Shaping a nanobody against an ArsR family regulator

A lone tryptophan sits on a strand of our target, an ArsR family transcriptional regulator, in a region where strands, helices and loops meet. What should a binder offer such a surface?

The target sequence: MEKEVKVLKALAHPIRLKIIKKLSHGELCVCKLSEDVEFTQSNLSQHLRILKDAEILKARKEGMWTYYSITNNKILDIISMIENLK

The starting nanobody: EVQLLESGGGLVQPGGSLRLSCAASGRTLPIVFMAWFRQAPGKERELVSEINRKGRTNYADSVKGRFTISRDNSKNTLYLQMNSLKPEDTAVYYCNALQFGPDDDIDYWGQGTLVTVSS

Modelled complex:
Amino acid sequence: MEKEVKVLKALAHPIRLKIIKKLSHGELCVCKLSEDVEFTQSNLSQHLRILKDAEILKARKEGMWTYYSITNNKILDIISMIENLK
Amino acid sequence: EVQLLESGGGLVQPGGSLRLSCAASGRTLPIVFMAWFRQAPGKERELVSEINRKGRTNYADSVKGRFTISRDNSKNTLYLQMNSLKPEDTAVYYCNALQFGPDDDIDYWGQGTLVTVSS
């Protein structure tokens, strides 16, 4: 139950949902994630940490850049089901 | 590892201007955000302005319209143009860079440069 609550809490923010959707087509470097006008330095760092701690995202270093990806694409199915709850 | 070196601080009269510079050096991951913070005597360090790689900016309300942040990505150099300076702008100004990593994000800080606004 503790893990499931952590995941639900991590999804409960419009910026974090936007981050997940940006990654829906594959891995992105932090440089691409940071280009969105809604993100500040502390804002983006905090949201990425929350998503990593919930194991929704994972990060890896390649060359000079940090890349983020979705750990399990089932999270996208969950978000889609939520969007369809009219 | 990233090293940050500030310059351009000094003594200036109210209404005057200063331009701060911060040179970033190092051979680690590229820096996504750079920022200026300041700390006045007896106060906590506060954000003055920040800028991302594409040049998008954010400013503290107390400095909007007076200060302009910019960066030169080819030189990894950050600037702060401070106009219409007031005594309350007196502080040590710090350069900050945020590096995102796979495990933890790392904040780098310069040594600070003193700005004194006094008649």

Every structure and every verdict on binding here is computed, not measured. Numbering runs sequentially along each chain, with no antibody scheme. Replacements are always in the binder, and the residues they touch are the target's. The starting design, our first running best, has no reliably modelled placement on the target.

What is the likely effect of R53S in CDR2 with D103N in CDR3, neither position having known contacts? Likely a loss in binding. The design still finds no settled position, so contacts cannot say why.

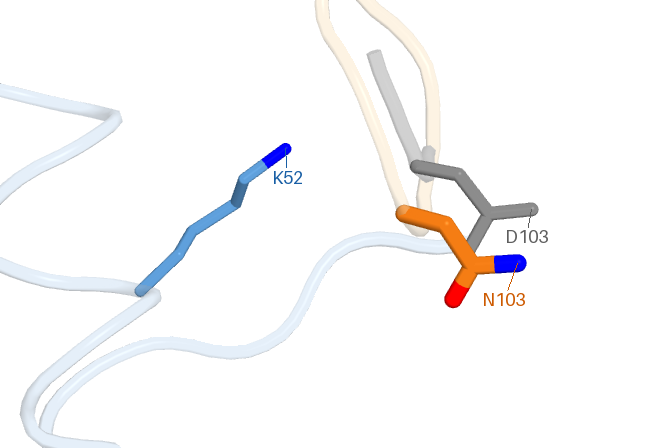
D103N near target K52, with the old side chain gray, the new one orange and target residues blue. These views use one predicted model apiece and draw its polar contacts as dashes; the discussion ignores those that don't recur across predictions.

True or false: R53N alone, at that same unplaced arginine, would outperform the running best. False, it is predicted to underperform. Again no dependable complex emerges, and a small polar side chain here seems to offer nothing.

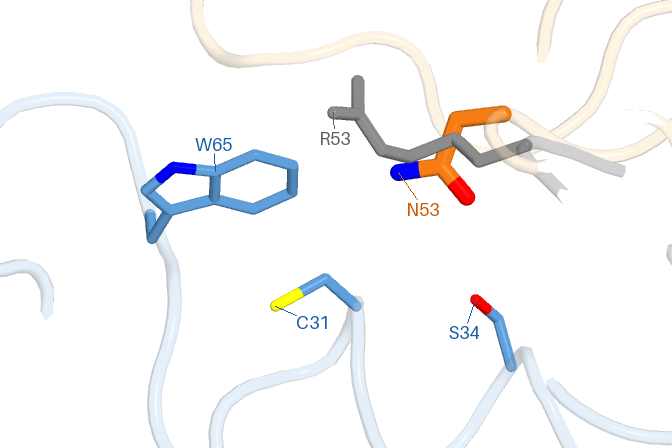
R53N with target C31, S34 and W65.

Is the design with L29S in CDR1 and R53W, both at positions without known partners, a poorer binder? No, it is predicted to be better, and it becomes the running best. A defined interface appears. Binder S29 touches M64 and hydrogen bonds to its backbone, while binder W53 rests against the target's tryptophan, W65. Both contacts are plausible aids, but we cannot divide the credit.

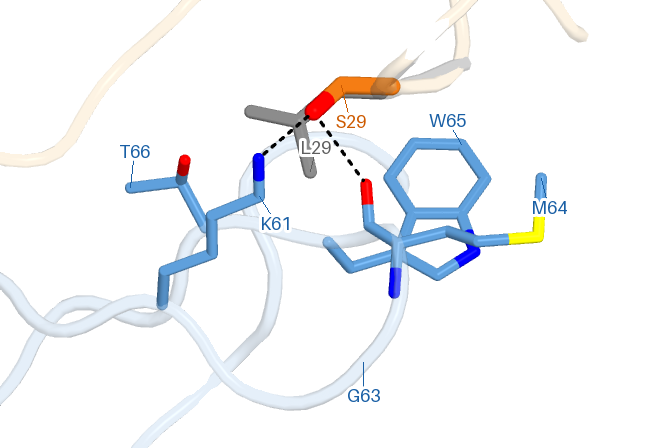
L29S with target K61, M64 and W65.

Suppose we introduce R56Y and P102R. In CDR2, R56 touches V37 and hydrogen bonds to the backbone of S34, D36 and F39. In CDR3, P102 lies along A59, R60 and K61, with a backbone hydrogen bond to K52. What happens to binding? It would probably weaken greatly. The placement becomes uncertain. Tyrosine cannot donate arginine's several hydrogen bonds, and the new arginine may be repelled by a positive patch.

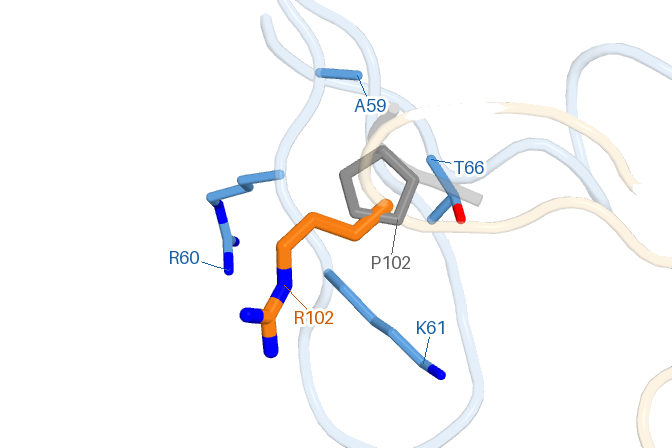
P102R with target A59, R60, K61 and T66.

Does pairing T28R with P102L make a better binder, given that T28 in CDR1 only grazes M64 and P102 lines the strand? No, a worse one, by prediction. No clear arrangement survives. Leucine is nonpolar but lacks proline's backbone restraint, which may matter, though the arginine could also be responsible.

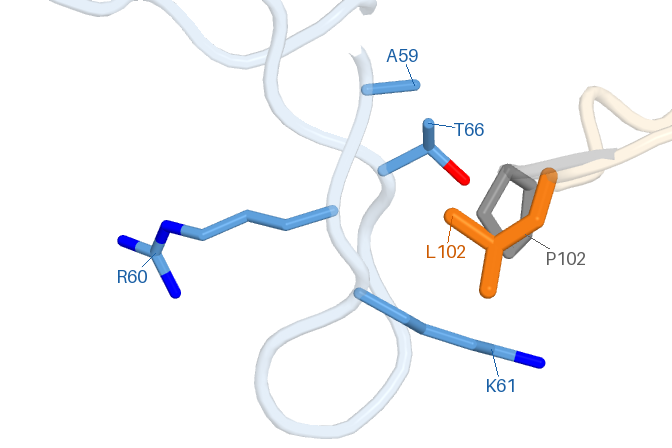
P102L with target A59, R60, K61 and T66.

Now take S29I with F100G. S29 bonds to the M64 backbone, while F100 in CDR3 nestles among V30, L44, S45 and L48 and makes a backbone hydrogen bond to T66. Does this design retain, exceed or fall short of the running best's binding? It is predicted to fall far short, with no trustworthy placement. Removing a ring from a largely hydrophobic pocket is the natural suspect, but the serine's hydroxyl goes too.

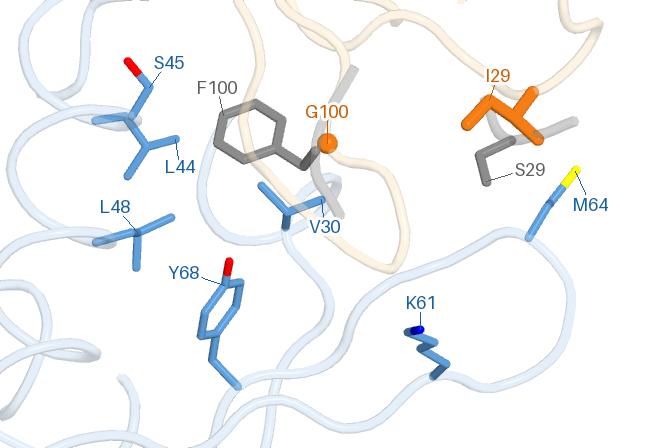
F100G and S29I with target V30, L44, L48 and M64.

What is the likely effect of T28Y with E50T, where T28 skims M64 and E50 in CDR2 touches T40 and bonds to the backbone of Q41? Likely a large loss in binding. The model no longer settles on a complex. Threonine may be too short to reach that backbone, or tyrosine may be awkward at the edge.

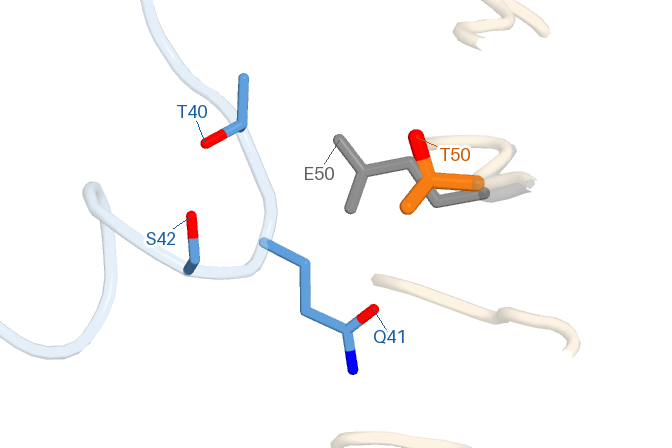
E50T, laid onto the earlier design's pose, with target T40, Q41 and S42.

True or false: P30R with G101A would outperform the running best. P30 in CDR1 leans on M64 and W65, and G101 in CDR3 just brushes K52, T66 and Y68. False, it is predicted to underperform badly. The placement is lost. A long, charged arginine may suit that nonpolar surface poorly, though alanine's part is unknown.

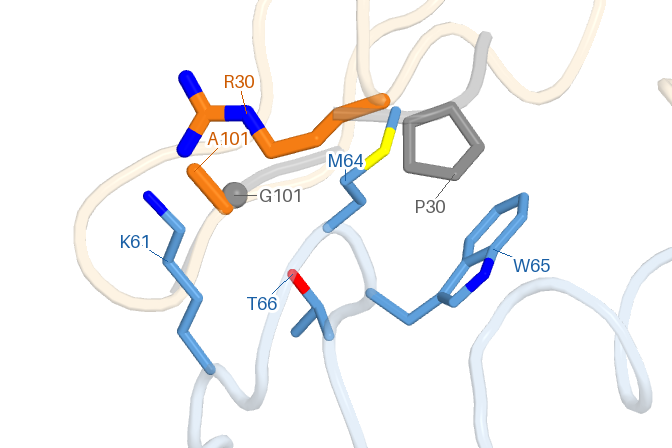
P30R and G101A with target K61, M64, W65 and T66.

Is the design with R56S and P102E, which replaces the backbone-bonding arginine and the strand-lining proline, a poorer binder? Yes, the prediction is poorer. Binder S56 holds no lasting contact. Binder E102 keeps the K52 bond, touches R60 and K61 and bonds to the K61 backbone, but leaves A59. The added bond apparently cannot repay the losses.

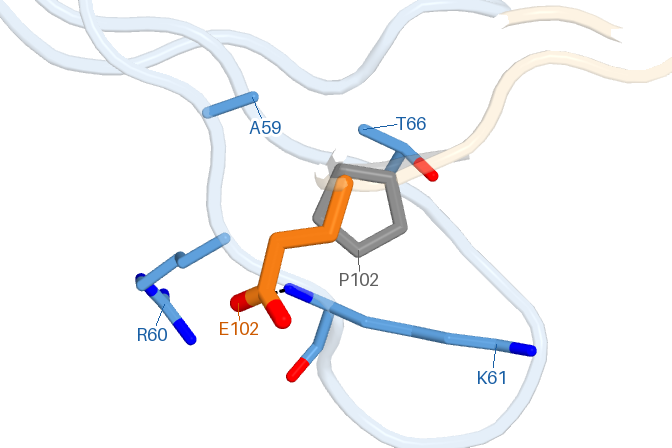
P102E with target A59, R60, K61 and T66.

Suppose G101S is introduced alone, at the glycine that brushes K52, T66 and Y68. What happens to binding? Probably little change at all, so the running best stays. Serine makes the same faint contacts, and binder P102 now reaches T66. Glycine's flexibility seems dispensable here.

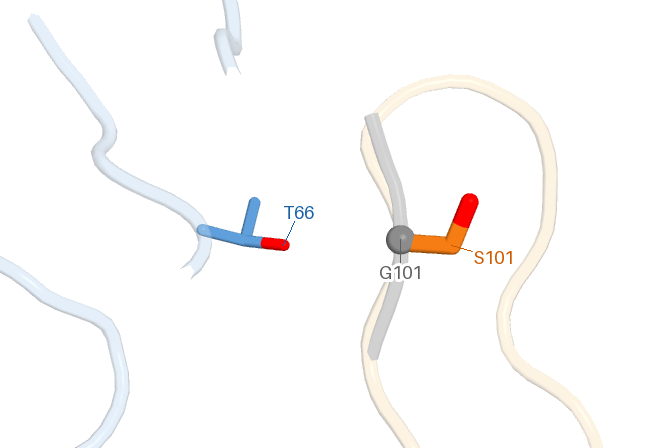
G101S with target T66.

Does G101E, at that same lightly engaged glycine, make a better binder? Yes, in the prediction it does, and we carry it forward. Binder E101 forms a salt bridge with K61. Binder P102 again reaches T66, but it did so with serine for no gain, so the charge pair is the likelier reason.

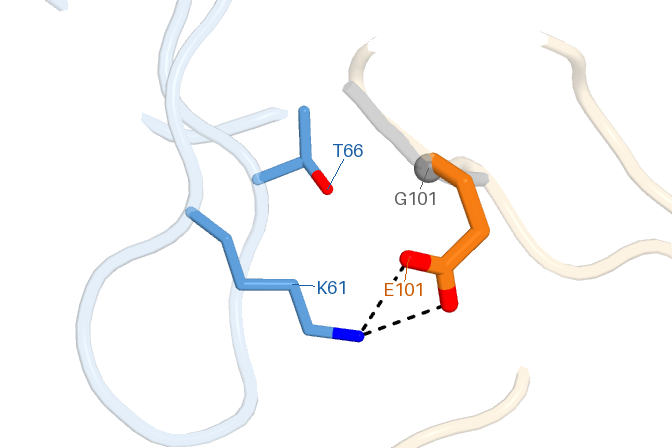
G101E with target K61 and T66.

Consider S29L with L98S, where S29 now only skims K61 and M64, and L98 in CDR3 sits against Q41. Is binding retained, exceeded or reduced? It is predicted to drop sharply. Binder L29 touches M64, S98 hydrogen bonds to Q41, and W53 bonds to the C31 backbone, while binder F33 loses L44. New hydrogen bonds evidently guarantee nothing, and these contacts hardly explain so large a fall.

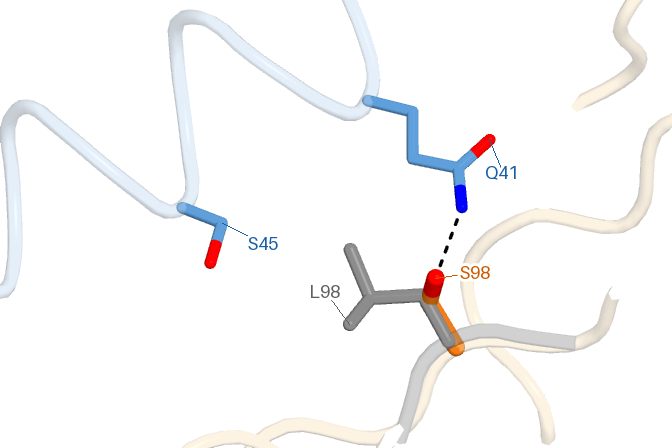
L98S with target Q41 and S45.

What is the likely effect of F33S, at a CDR1 ring that spans S34, T40, Q41 and L44? Likely a large loss in binding. The binder can no longer be placed reliably. This replacement comes alone, so the loss belongs to it, presumably because serine cannot fill the ring's space.

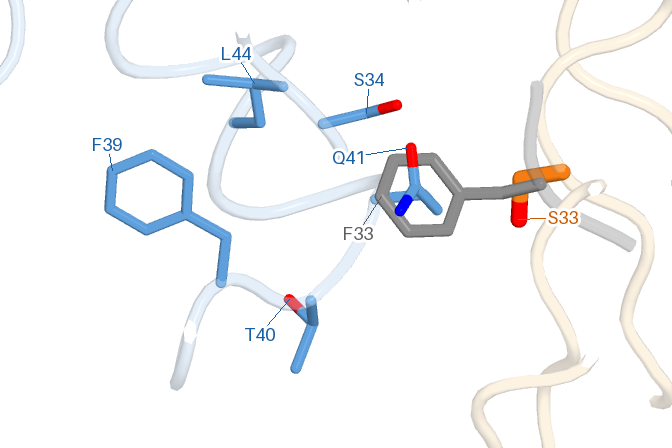
F33S with target S34, T40, Q41 and L44.

True or false: R56G with D105P would outperform the running best, in which R56 touches V37 and D105 in CDR3 hydrogen bonds to S45. False, it is expected to underperform. Binder G56 lets go of the target, and P105 touches S45 without the bond. Either loss could account for it.

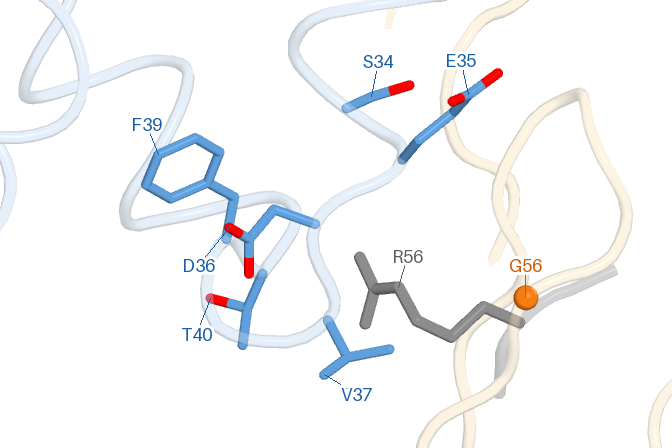
R56G with target S34, E35, D36 and V37.

Is the design with P30S and W53R a poorer binder, given that P30 touches M64 and W65, and W53 also touches W65? No, it is predicted to be equivalent, and the running best stands. Binder S30 keeps M64 and R53 lies against W65, while binder S29 and V32 settle onto M64 and W65 respectively. Arginine's flat end can stack on a ring, so tryptophan seems optional in this setting.

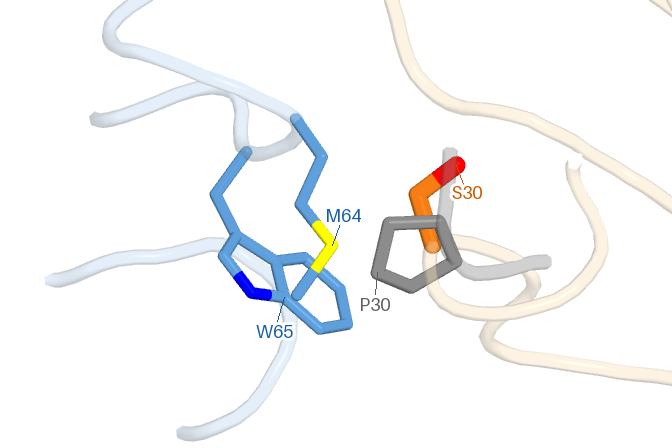
P30S with target M64 and W65.

Suppose we introduce V32A and G55N, where V32 in CDR1 grazes V30, S34 and W65, and G55 in CDR2 has no consistent partner. What happens to binding? It would likely improve, making this the running best. Binder A32 fits against W65, while N55 stays uninvolved. Binder F33 gains V30 and W65 but loses L44, and framework L47 meets T40. Binder P30 leaves W65, and K54 no longer rests on E35. The smaller alanine may let the surfaces reseat, though asparagine could act through loop shape.

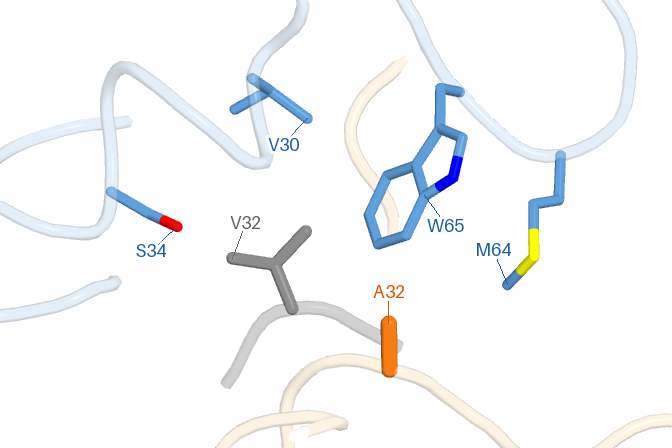
V32A with target V30, S34, M64 and W65.

Does P102E with D105E make a better binder, when P102 covers A59, R60, K61 and T66, and D105 bonds to S45? No, a much worse one is predicted. Yet binder E105 forms salt bridges with R49 and K52 and a hydrogen bond to Y68, and E102 bonds to the K61 backbone. Meanwhile E102 gives up A59 and T66, and the S45 hydrogen bond disappears, as does binder D103's backbone bond to K52. Loop fit may count for more than extra charge pairs.

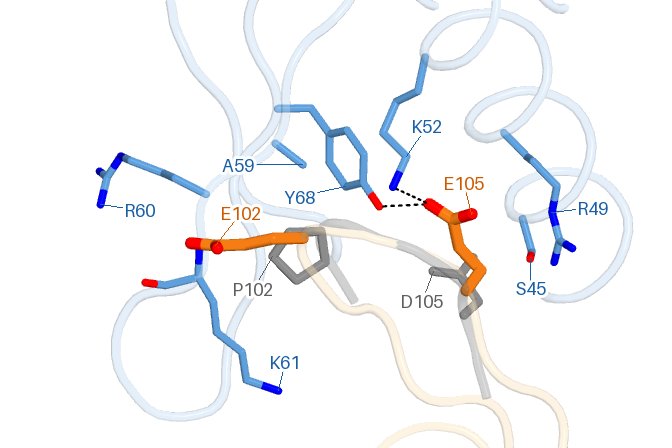
P102E and D105E with target S45, R49, K52 and K61.

Take E101D with D104T, where E101 pairs with K61 and has a backbone bond to K52, and D104 in CDR3 has no regular partner. Does the design retain, exceed or fall short of the running best's binding? It is predicted to fall short. Binder D101 keeps the K52 bond but loses K61, and T104 merely grazes R49. Aspartate is probably too short for the salt bridge, although the threonine may contribute.

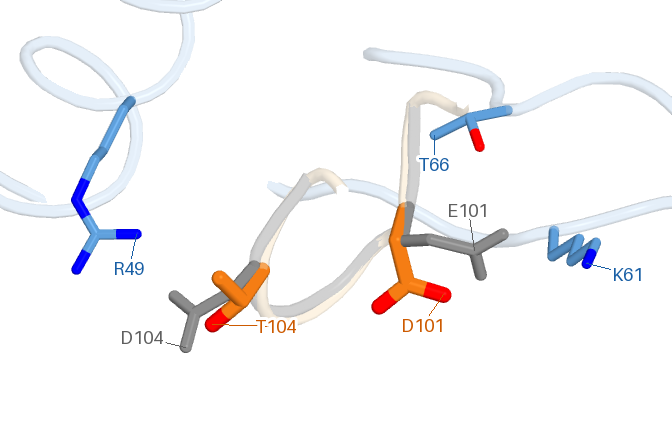
E101D and D104T with target R49, K61 and T66.

The best design overall carries L29S, V32A, R53W, G55N and G101E. It is predicted to bind far better than the start, with moderate confidence in its interface.

Its sequence: EVQLLESGGGLVQPGGSLRLSCAASGRTSPIAFMAWFRQAPGKERELVSEINWKNRTNYADSVKGRFTISRDNSKNTLYLQMNSLKPEDTAVYYCNALQFEPDDDIDYWGQGTLVTVSS

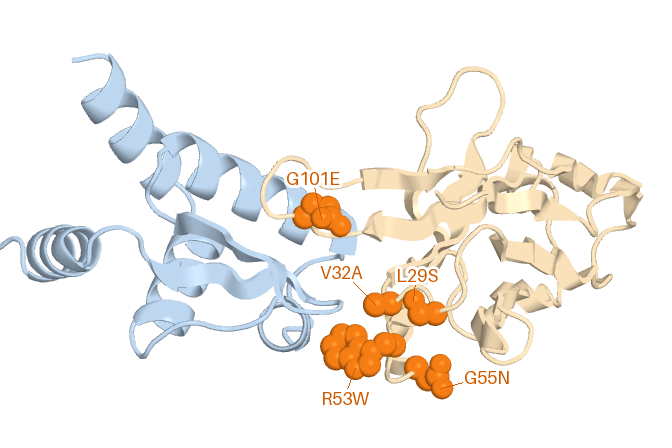
The final complex, target pale blue and binder pale orange, with side chains that differ from the start as orange spheres.

So what does this target want? The predictions favor an aromatic ring at binder position 33, against target V30, S34, Q41 and W65, and a glutamate at 101, long enough to reach target K61. Single replacements support both. On evidence from paired replacements, they also favor F100 in the target's hydrophobic pocket, L98 against Q41, P102 along the strand, and E50, R56 and D105 as hydrogen-bonding partners. Beside target W65, they favor a small residue at 32 and a broad, flat side chain at 53, tryptophan or arginine. In the final model, binder K54 also forms a salt bridge with target E35.

They argue against shrinking the rings at 33 and 100, shortening the side chains at 50, 56 or 101, or replacing proline 102, even for new polar contacts.